The target was a thiamin pyrophosphokinase thiamin-binding domain-containing protein from Strongyloidea. Its site comprised two β-strands available for backbone pairing, hydrophobic side chains around them, and neighbouring helices and loops.

Target sequence: MTREGTNTLRLLASRVLLLGGTSGRFDHTMAAINSLYYSSKIMDKDVFCLDGENLTCVLDEGEYVINVDRQHVTGTCGVIPFCQRPTVVTMKGFRWDLEDTKMSFGGIVSTSNFMEKDVLIVKTSAPLIFTMELATTSLL

Starting minibinder, 66 residues: MLRRTLRITSRFVRDGRPRSDDPNDIWLVIQGIYDDSDGDPKIRVYAAVYDAKGELLDYEEIAVIQ

The two are predicted to dock like this:
């Protein structure tokens, strides 16, 4: 395979997975989050980070319909306003929904939440970290 | 409409190869591997391309970080 052929195959990918090298190192986790932020600005692709049993992505400013196959997740999830911008969030389909709620890193964050529906709605005025726990069956 | 759709329907297995319910999905998997076998610590970065069934289409070391 030529280098040109290799580049063509990478361009055809619509989904990107960043694998953590070790699930216990926090600086690797932060580096992966940094990469998610960077890629969400420059790629027209779905980008995820897998670190241990945790799948993480960035929801950029806007409105999302999130389709989840709940047999692949435990349901446990979190939504973190990991930025320094005013962040107003509406979340639906979760155990703890939010409506036009101001969130901030250092203020209100959503941890230990739960995906109650197969279809989730998230609207945000600034980038959010969305992270979820994968079911053991997905890891087999 | 300004609404985006995000699909979280793929199965992720411990071998680092995602499997997708959409047979047209092509995955780019990036992995950094710590290597100090020569006494000079580095991270070797690999790019793998998989089809929806987890079959390897391409694999290359794309960077070394020291």
């Amino acid at each position: 395979m030529t280098r040109e052929g290799t580049n063509t195959l990478r361009l055809l990918a619509s989904r990107v997975l960043l694998l953590g090298g070790t699930s216990g190192r926090f600086d690797h986790t932060m580096a992966a989050i940094n990469s998610l932020y960077y890629s969400s600005k420059i790629m027209d692709k779905d980008v995820f980070c897998l670190d241990g049993e945790n799948l993480t992505c960035v929801l950029d400013e806007g409105e999302y319909v999130i389709n989840v196959d709940r047999q692949h997740v435990t349901g446990t999830c979190g939504v973190i306003p990991f930025c320094q911008r005013p962040t107003v969030v509406t979340m639906k389909g979760f155990r703890w929904d939010l409506e036009d709620t101001k969130m901030s890193f250092g203020g209100i964050v959503s941890t230990s939440n739960f995906m109650e529906k197969d279809v989730l709605i998230v609207k945000t005025s600034a980038p959010l970290i969305f992270t979820m726990e994968l079911a053991t069956t997905s890891l087999l | 409409m300004l609404r985006r759709t995000l699909r979280i329907t793929s199965r992720f297995v411990r071998d680092g190869r995602p499997r997708s319910d959409d047979p047209n999905d092509i995955w780019l998997v990036i992995q950094g591997i710590y290597d100090d076998s020569d006494g000079d610590p580095k991270i070797r970065v690999y790019a793998a391309v998989y089809d929806a069934k987890g079959e390897l289409l391409d694999y290359e070391e794309i960077a070394v970080i020291q």

All structures and changes in binding were predicted computationally, and none was measured experimentally. Initially, the binder's first strand paired with target Glu63 to Asn67, and its second with target Ser14 to Leu19. Each design was made from the template, the best design up to that point, and all mutations were in the binder.

## Design 1: Gln31Ile

Gln31, on the second strand, rested against target Leu19. Isoleucine came out behind in the prediction. It only grazed Leu19, suggesting that the branched side chain, although more hydrophobic, lacked glutamine's reach.

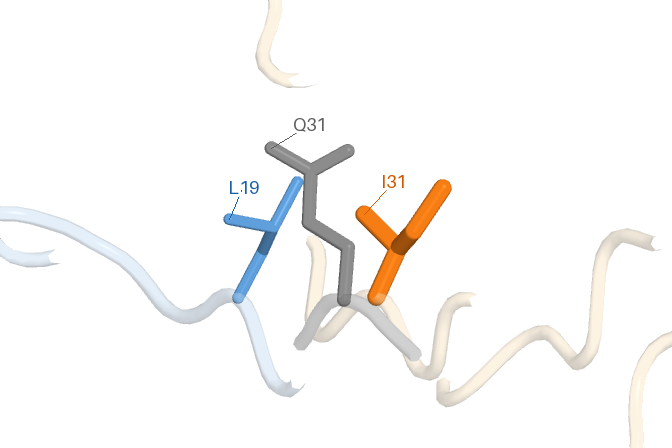
Gln31Ile beside target Leu19, with the old side chain gray, the new one orange and the target's residues blue. Only one of the repeated predictions is pictured each time, with dashes for its possible hydrogen bonds; some don't hold up in repeat predictions, and the text doesn't count them.

## Design 2: Ile30His/Ala47Arg

Ile30 made backbone hydrogen bonds with target Leu17 and Leu19 and contacted Leu18, while third-strand Ala47 brushed target Arg10. The predicted effect was strongly negative. The binder could not be placed reliably. A polar ring among leucines or an arginine facing another arginine may have been responsible.

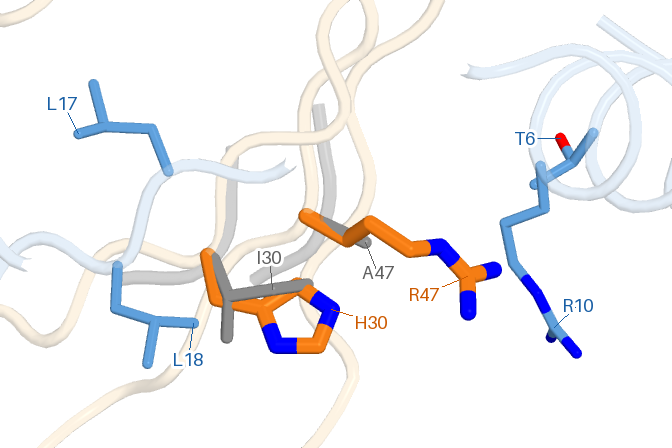
Ile30His/Ala47Arg with target Thr6, Arg10, Leu17 and Leu18.

## Design 3: Arg3Lys/Ile26Arg

Binder Arg3 formed a salt bridge with target Glu63 and touched Val65, and second-strand Ile26 lay against target Leu12 and Ala13. The pair fell behind the template in the prediction. Lys3 kept only a simple contact with Glu63, and Arg26 retained its backbone bonds but lost Leu12. Either loss could have contributed.

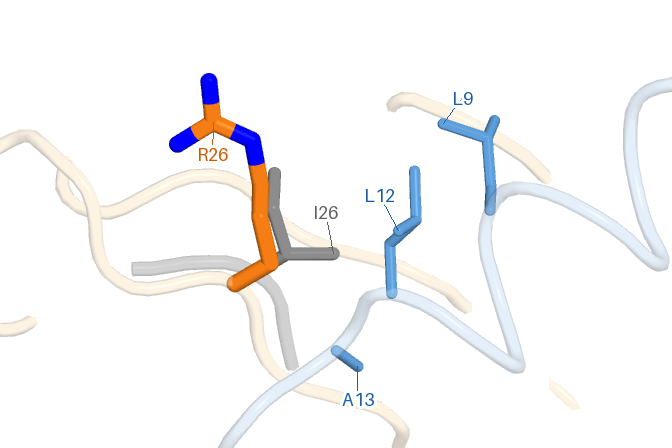
Ile26Arg with target Leu9, Leu12 and Ala13.

## Design 4: Leu2His/Thr9Pro

Of these binder loop residues, Leu2 skimmed target Glu63 and Thr9 contacted target Asp69. The design came out ahead in the prediction and became the template. His2 remained peripheral, whereas Pro9 settled against target Phe48 and Leu55. Burial of the nonpolar proline ring was a plausible cause, although the two mutations were not introduced separately.

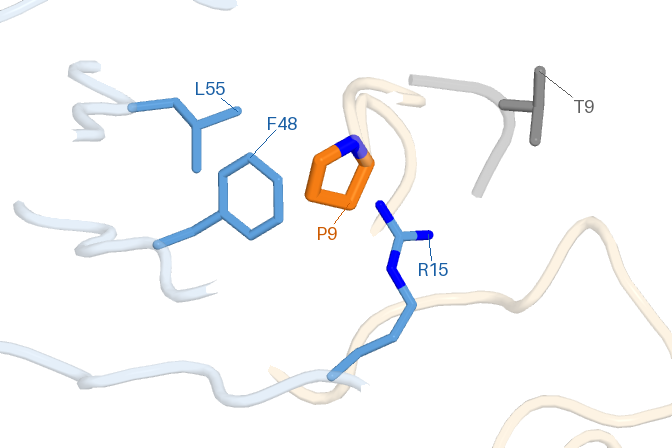
Thr9Pro with target Arg15, Phe48 and Leu55, the old binder overlaid on the new pose.

## Design 5: Ala47Tyr/Val49Trp

On the third strand, Ala47 lightly touched target Arg10, and Val49 met target Leu9 and Arg10. The predicted effect was neutral, and the template stayed. Tyr47 leaned on Arg10, while Trp49 added target Thr6 and a hydrogen bond to the Leu9 backbone. Hydrogen bonds lost by binder Ile26 and Asp58 may have offset these gains.

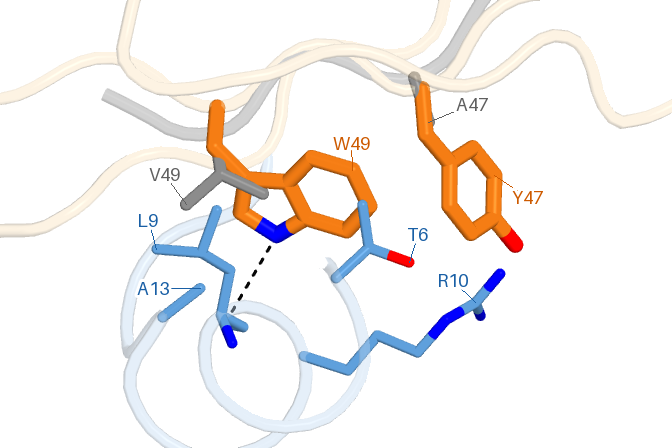
Ala47Tyr/Val49Trp with target Thr6, Leu9, Arg10 and Ala13.

## Design 6: Pro9Gly

Pro9 sat against target Phe48 and Leu55. With glycine there, the predicted effect was negative. Gly9 gained a backbone hydrogen bond to target His72 but lost both hydrophobic contacts, supporting a role for proline's packing, its rigidity or both.

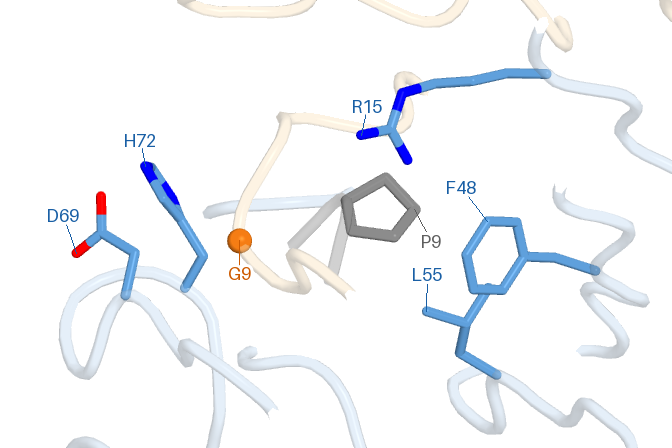
Pro9Gly with target Arg15, Phe48, Leu55, Asp69 and His72.

## Design 7: Val49Ile

Val49 contacted Leu9 and Arg10 on a target helix. Isoleucine came out level in the prediction and was not kept. It met the same two residues, so its extra carbon apparently added little.

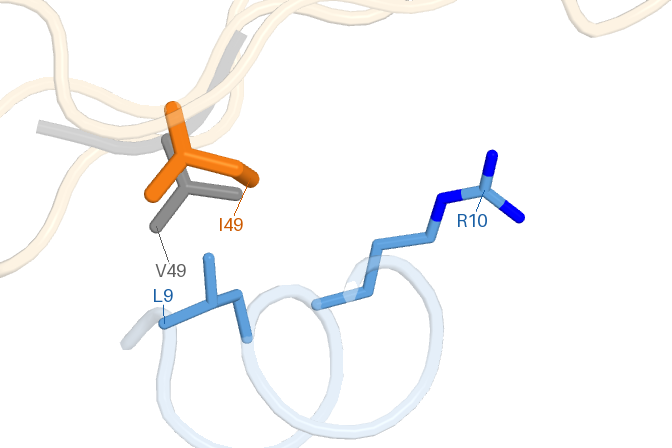
Val49Ile with target Leu9 and Arg10.

## Design 8: Ile30Met

Ile30 paired with the backbone of target Leu17 and Leu19 and lay against Leu18. The prediction was essentially unchanged, and the template stood. Met30 preserved all these interactions, suggesting that another nonpolar side chain of similar size could serve.

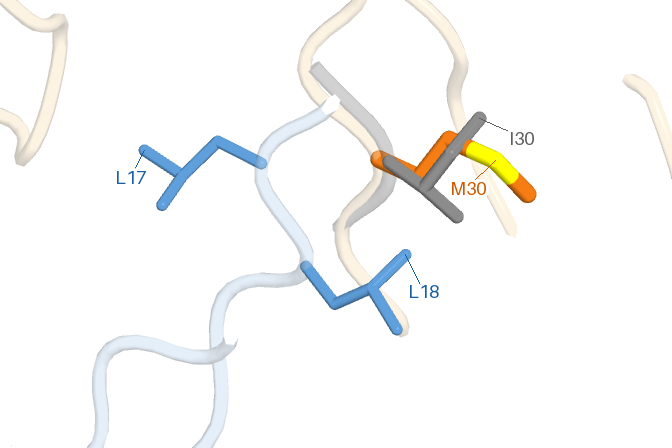
Ile30Met with target Leu17 and Leu18.

## Design 9: Leu6Tyr/Pro9Tyr

First-strand Leu6 nestled among target Asp46, Phe48 and Ile66, and Pro9 covered target Phe48 and Leu55. The two tyrosines came out far behind in the prediction. Tyr6 shifted toward target Leu59 and Tyr64 and lost its backbone bond to Asn67, while Tyr9 hydrogen-bonded to target Arg15. Both left Phe48, perhaps because their rings were too bulky for the original positions.

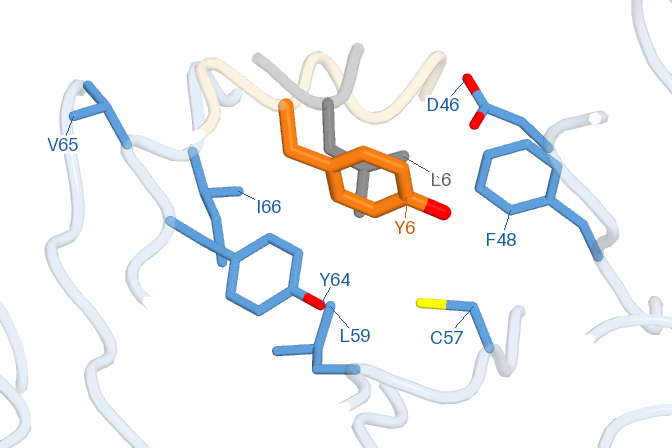
Leu6Tyr with target Asp46, Phe48, Cys57, Leu59, Tyr64, Val65 and Ile66.

## Design 10: Leu57Val

Fourth-strand Leu57 made only glancing contact with target Leu9. Shortening it had a negative predicted effect. Val57 touched Leu9 just as lightly, so the local contacts did not explain the result, although binder Asp58 lost its hydrogen bond to target Thr6.

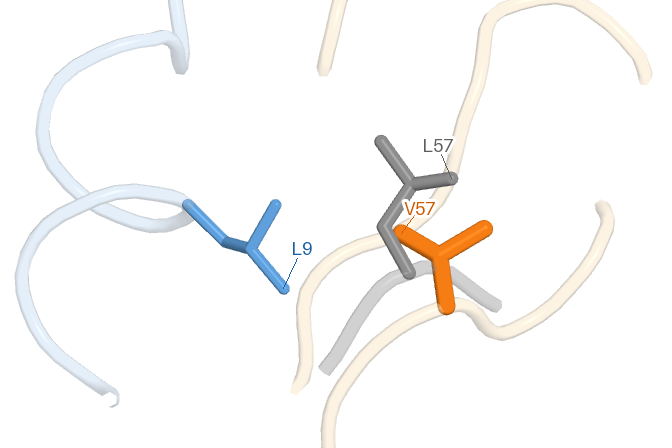
Leu57Val with target Leu9.

## Design 11: Phe12Met

Loop residue Phe12 contacted target Leu17, Leu50 and Leu134 and shared a backbone bond with Ser138. Methionine finished about even in the prediction and was not adopted. Met12 held no stable contact with the target, which left the neutral outcome unexplained.

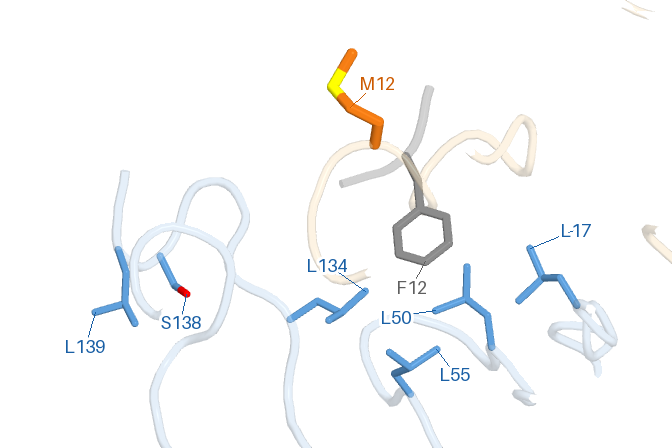
Phe12Met with target Leu17, Leu50, Leu55, Leu134, Ser138 and Leu139.

## Design 12: Leu6Phe

Leu6 occupied the space between target Asp46, Phe48 and Ile66. The prediction put phenylalanine behind. Phe6 retained those partners and its backbone bonds and also reached target Cys57 and Leu59. The added contacts did not translate into a gain, possibly because the rigid ring fitted less comfortably.

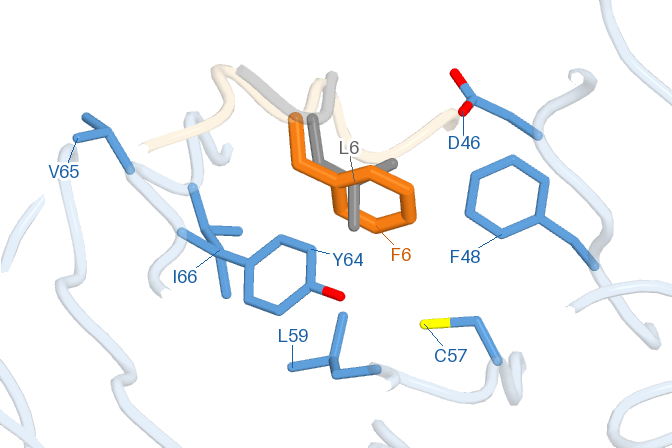
Leu6Phe with target Asp46, Phe48, Cys57, Leu59, Tyr64, Val65 and Ile66.

## Design 13: Arg3Phe/Leu6Ser

Binder Arg3 paired its charge with target Glu63, and Leu6 contacted target Asp46, Phe48 and Ile66. Together the mutations had a negative predicted effect. Phe3 still touched Glu63 but could not form a salt bridge, and Ser6 kept only a backbone bond to target Val65. Serine was probably too small and polar, though the lost charge may also have mattered.

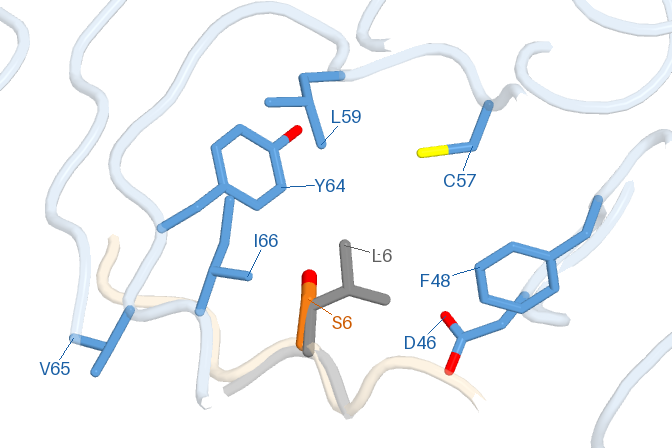
Leu6Ser with target Asp46, Phe48, Cys57, Leu59, Tyr64, Val65 and Ile66.

## Design 14: Arg3His/Ile8Ser

Binder Arg3 engaged target Glu63 and Val65, while loop residue Ile8 touched target Ile66, Asn67, Val68 and Met132. This design came out behind in the prediction. His3 lacked the salt bridge, and Ser8 added a hydrogen bond to the Asn67 backbone but packed only against Met132. The new bond seemingly could not repay the combined losses.

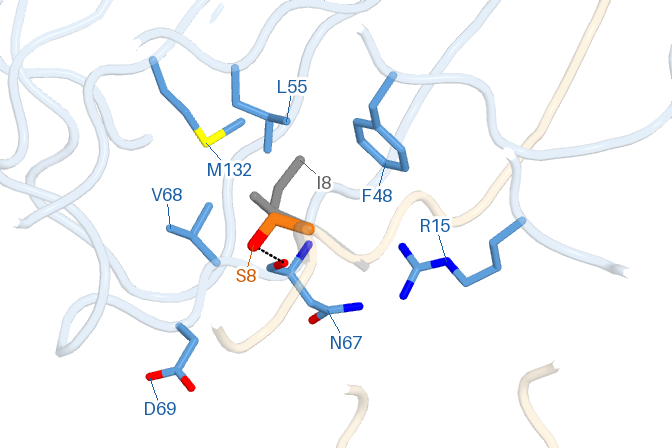
Ile8Ser with target Arg15, Phe48, Leu55, Asn67, Val68, Asp69 and Met132.

## Design 15: Ser10Asn

In the same loop, the Ser10 backbone hydrogen-bonded to target Ser138. Asparagine made no clear difference to the prediction, so serine was retained. Asn10 contacted target His72 instead, apparently an even exchange.

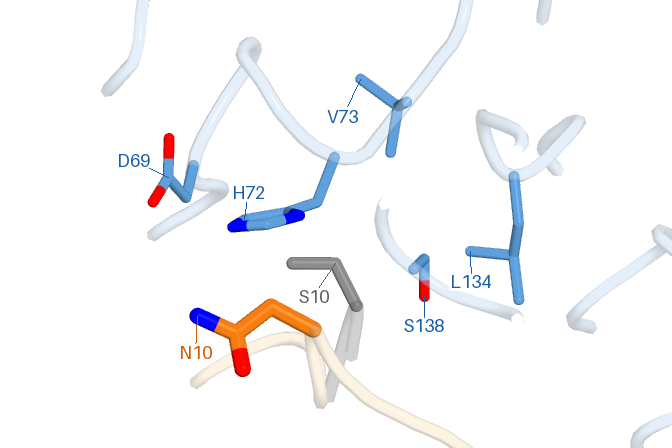
Ser10Asn with target Asp69, His72, Val73, Leu134 and Ser138.

## Design 16: Val13Thr

Loop residue Val13 had no consistent partner on the target. The predicted effect of threonine was positive, and it entered the template. Thr13 only brushed target Leu139 and Leu140, but binder Phe12 gained a backbone bond with Leu140. A polar residue of similar shape may have favored a better loop arrangement.

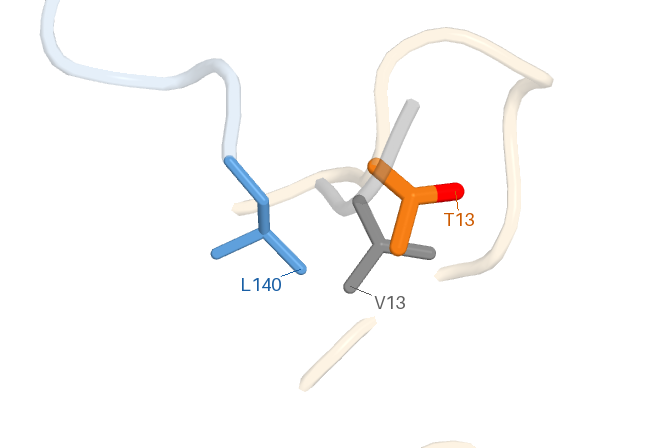
Val13Thr with target Leu140.

## Design 17: Leu6Phe

In the template carrying Thr13, Leu6 still met target Asp46, Phe48 and Ile66. Phenylalanine again came out behind in the prediction. As before, it added target Cys57 and Leu59, reinforcing the inference that shape mattered more than size here.

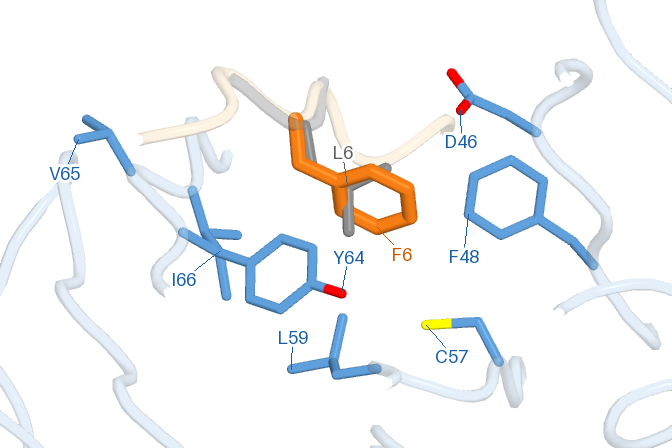
Leu6Phe among target Asp46, Phe48, Cys57, Leu59, Tyr64, Val65 and Ile66.

## Design 18: Asp25Tyr

Just before the second strand, Asp25 formed a salt bridge with target Arg15. Tyrosine fell far behind in the prediction. Tyr25 still touched Arg15 but offered no opposing charge, which suggested that the ion pair was the important feature.

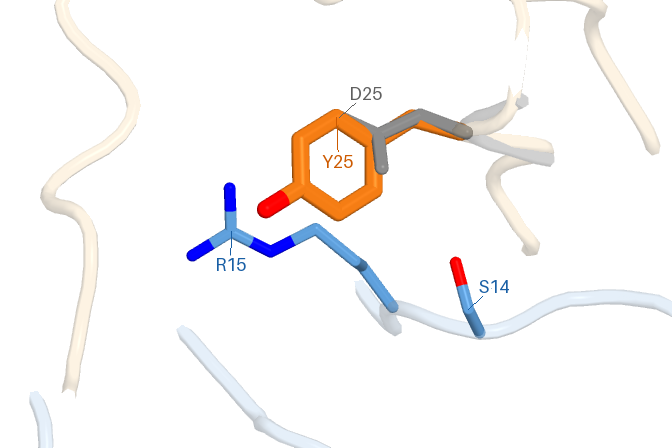
Asp25Tyr with target Ser14 and Arg15.

## Design 19: Arg19Gln

Loop residue Arg19 rested on target Leu140. Glutamine came out ahead in the prediction and was carried forward. Gln19 kept that contact, while binder Arg11 gained target Leu140 and a hydrogen bond to the Thr137 backbone, and binder Arg14 reached target Leu139. Removing a charge from this arginine-rich loop may have helped it settle against the target's C-terminus.

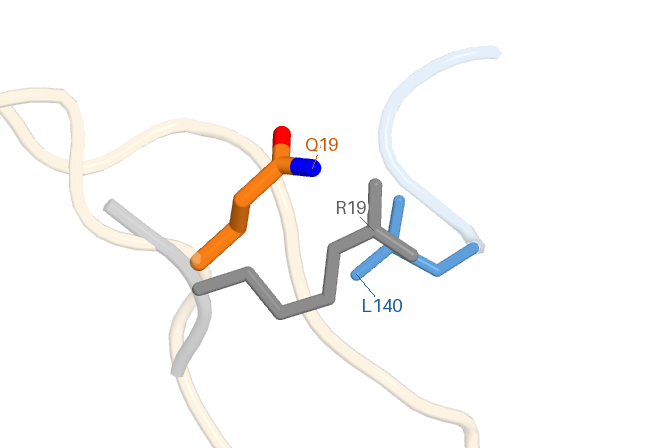
Arg19Gln with target Leu140.

## Final design and target preferences

The best was design 19, which carried Leu2His/Thr9Pro/Val13Thr/Arg19Gln. It came out far ahead of the start in the prediction, with a confidently modelled interface.

Final sequence: MHRRTLRIPSRFTRDGRPQSDDPNDIWLVIQGIYDDSDGDPKIRVYAAVYDAKGELLDYEEIAVIQ

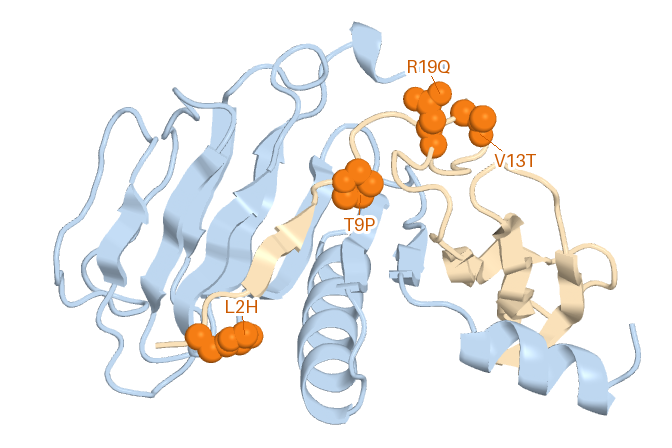
The final complex, with the target pale blue, the binder pale orange and side chains that differ from the start as orange spheres.

The predictions favored preserving both paired strands, with an acidic residue at binder position 25 facing target Arg15. Around target Phe48, they preferred leucine at binder position 6 and proline at 9. Binder position 30 accepted isoleucine or methionine, while Gln31 and Leu57 outperformed their β-branched replacements. Support for binder Arg3, Ile8 and Ile26 was less direct, coming only from double mutations. Near the target's C-terminus, the predictions favored the neutral polar residues threonine and glutamine at binder positions 13 and 19.

Larger side chains at binder positions 47 and 49 brought no predicted benefit. The changes to avoid, according to the predictions, were an aromatic ring at position 6, glycine at 9 and loss of the negative charge at 25, and possibly polar substitutions for the binder's hydrophobic residues at 6, 8, 26 and 30.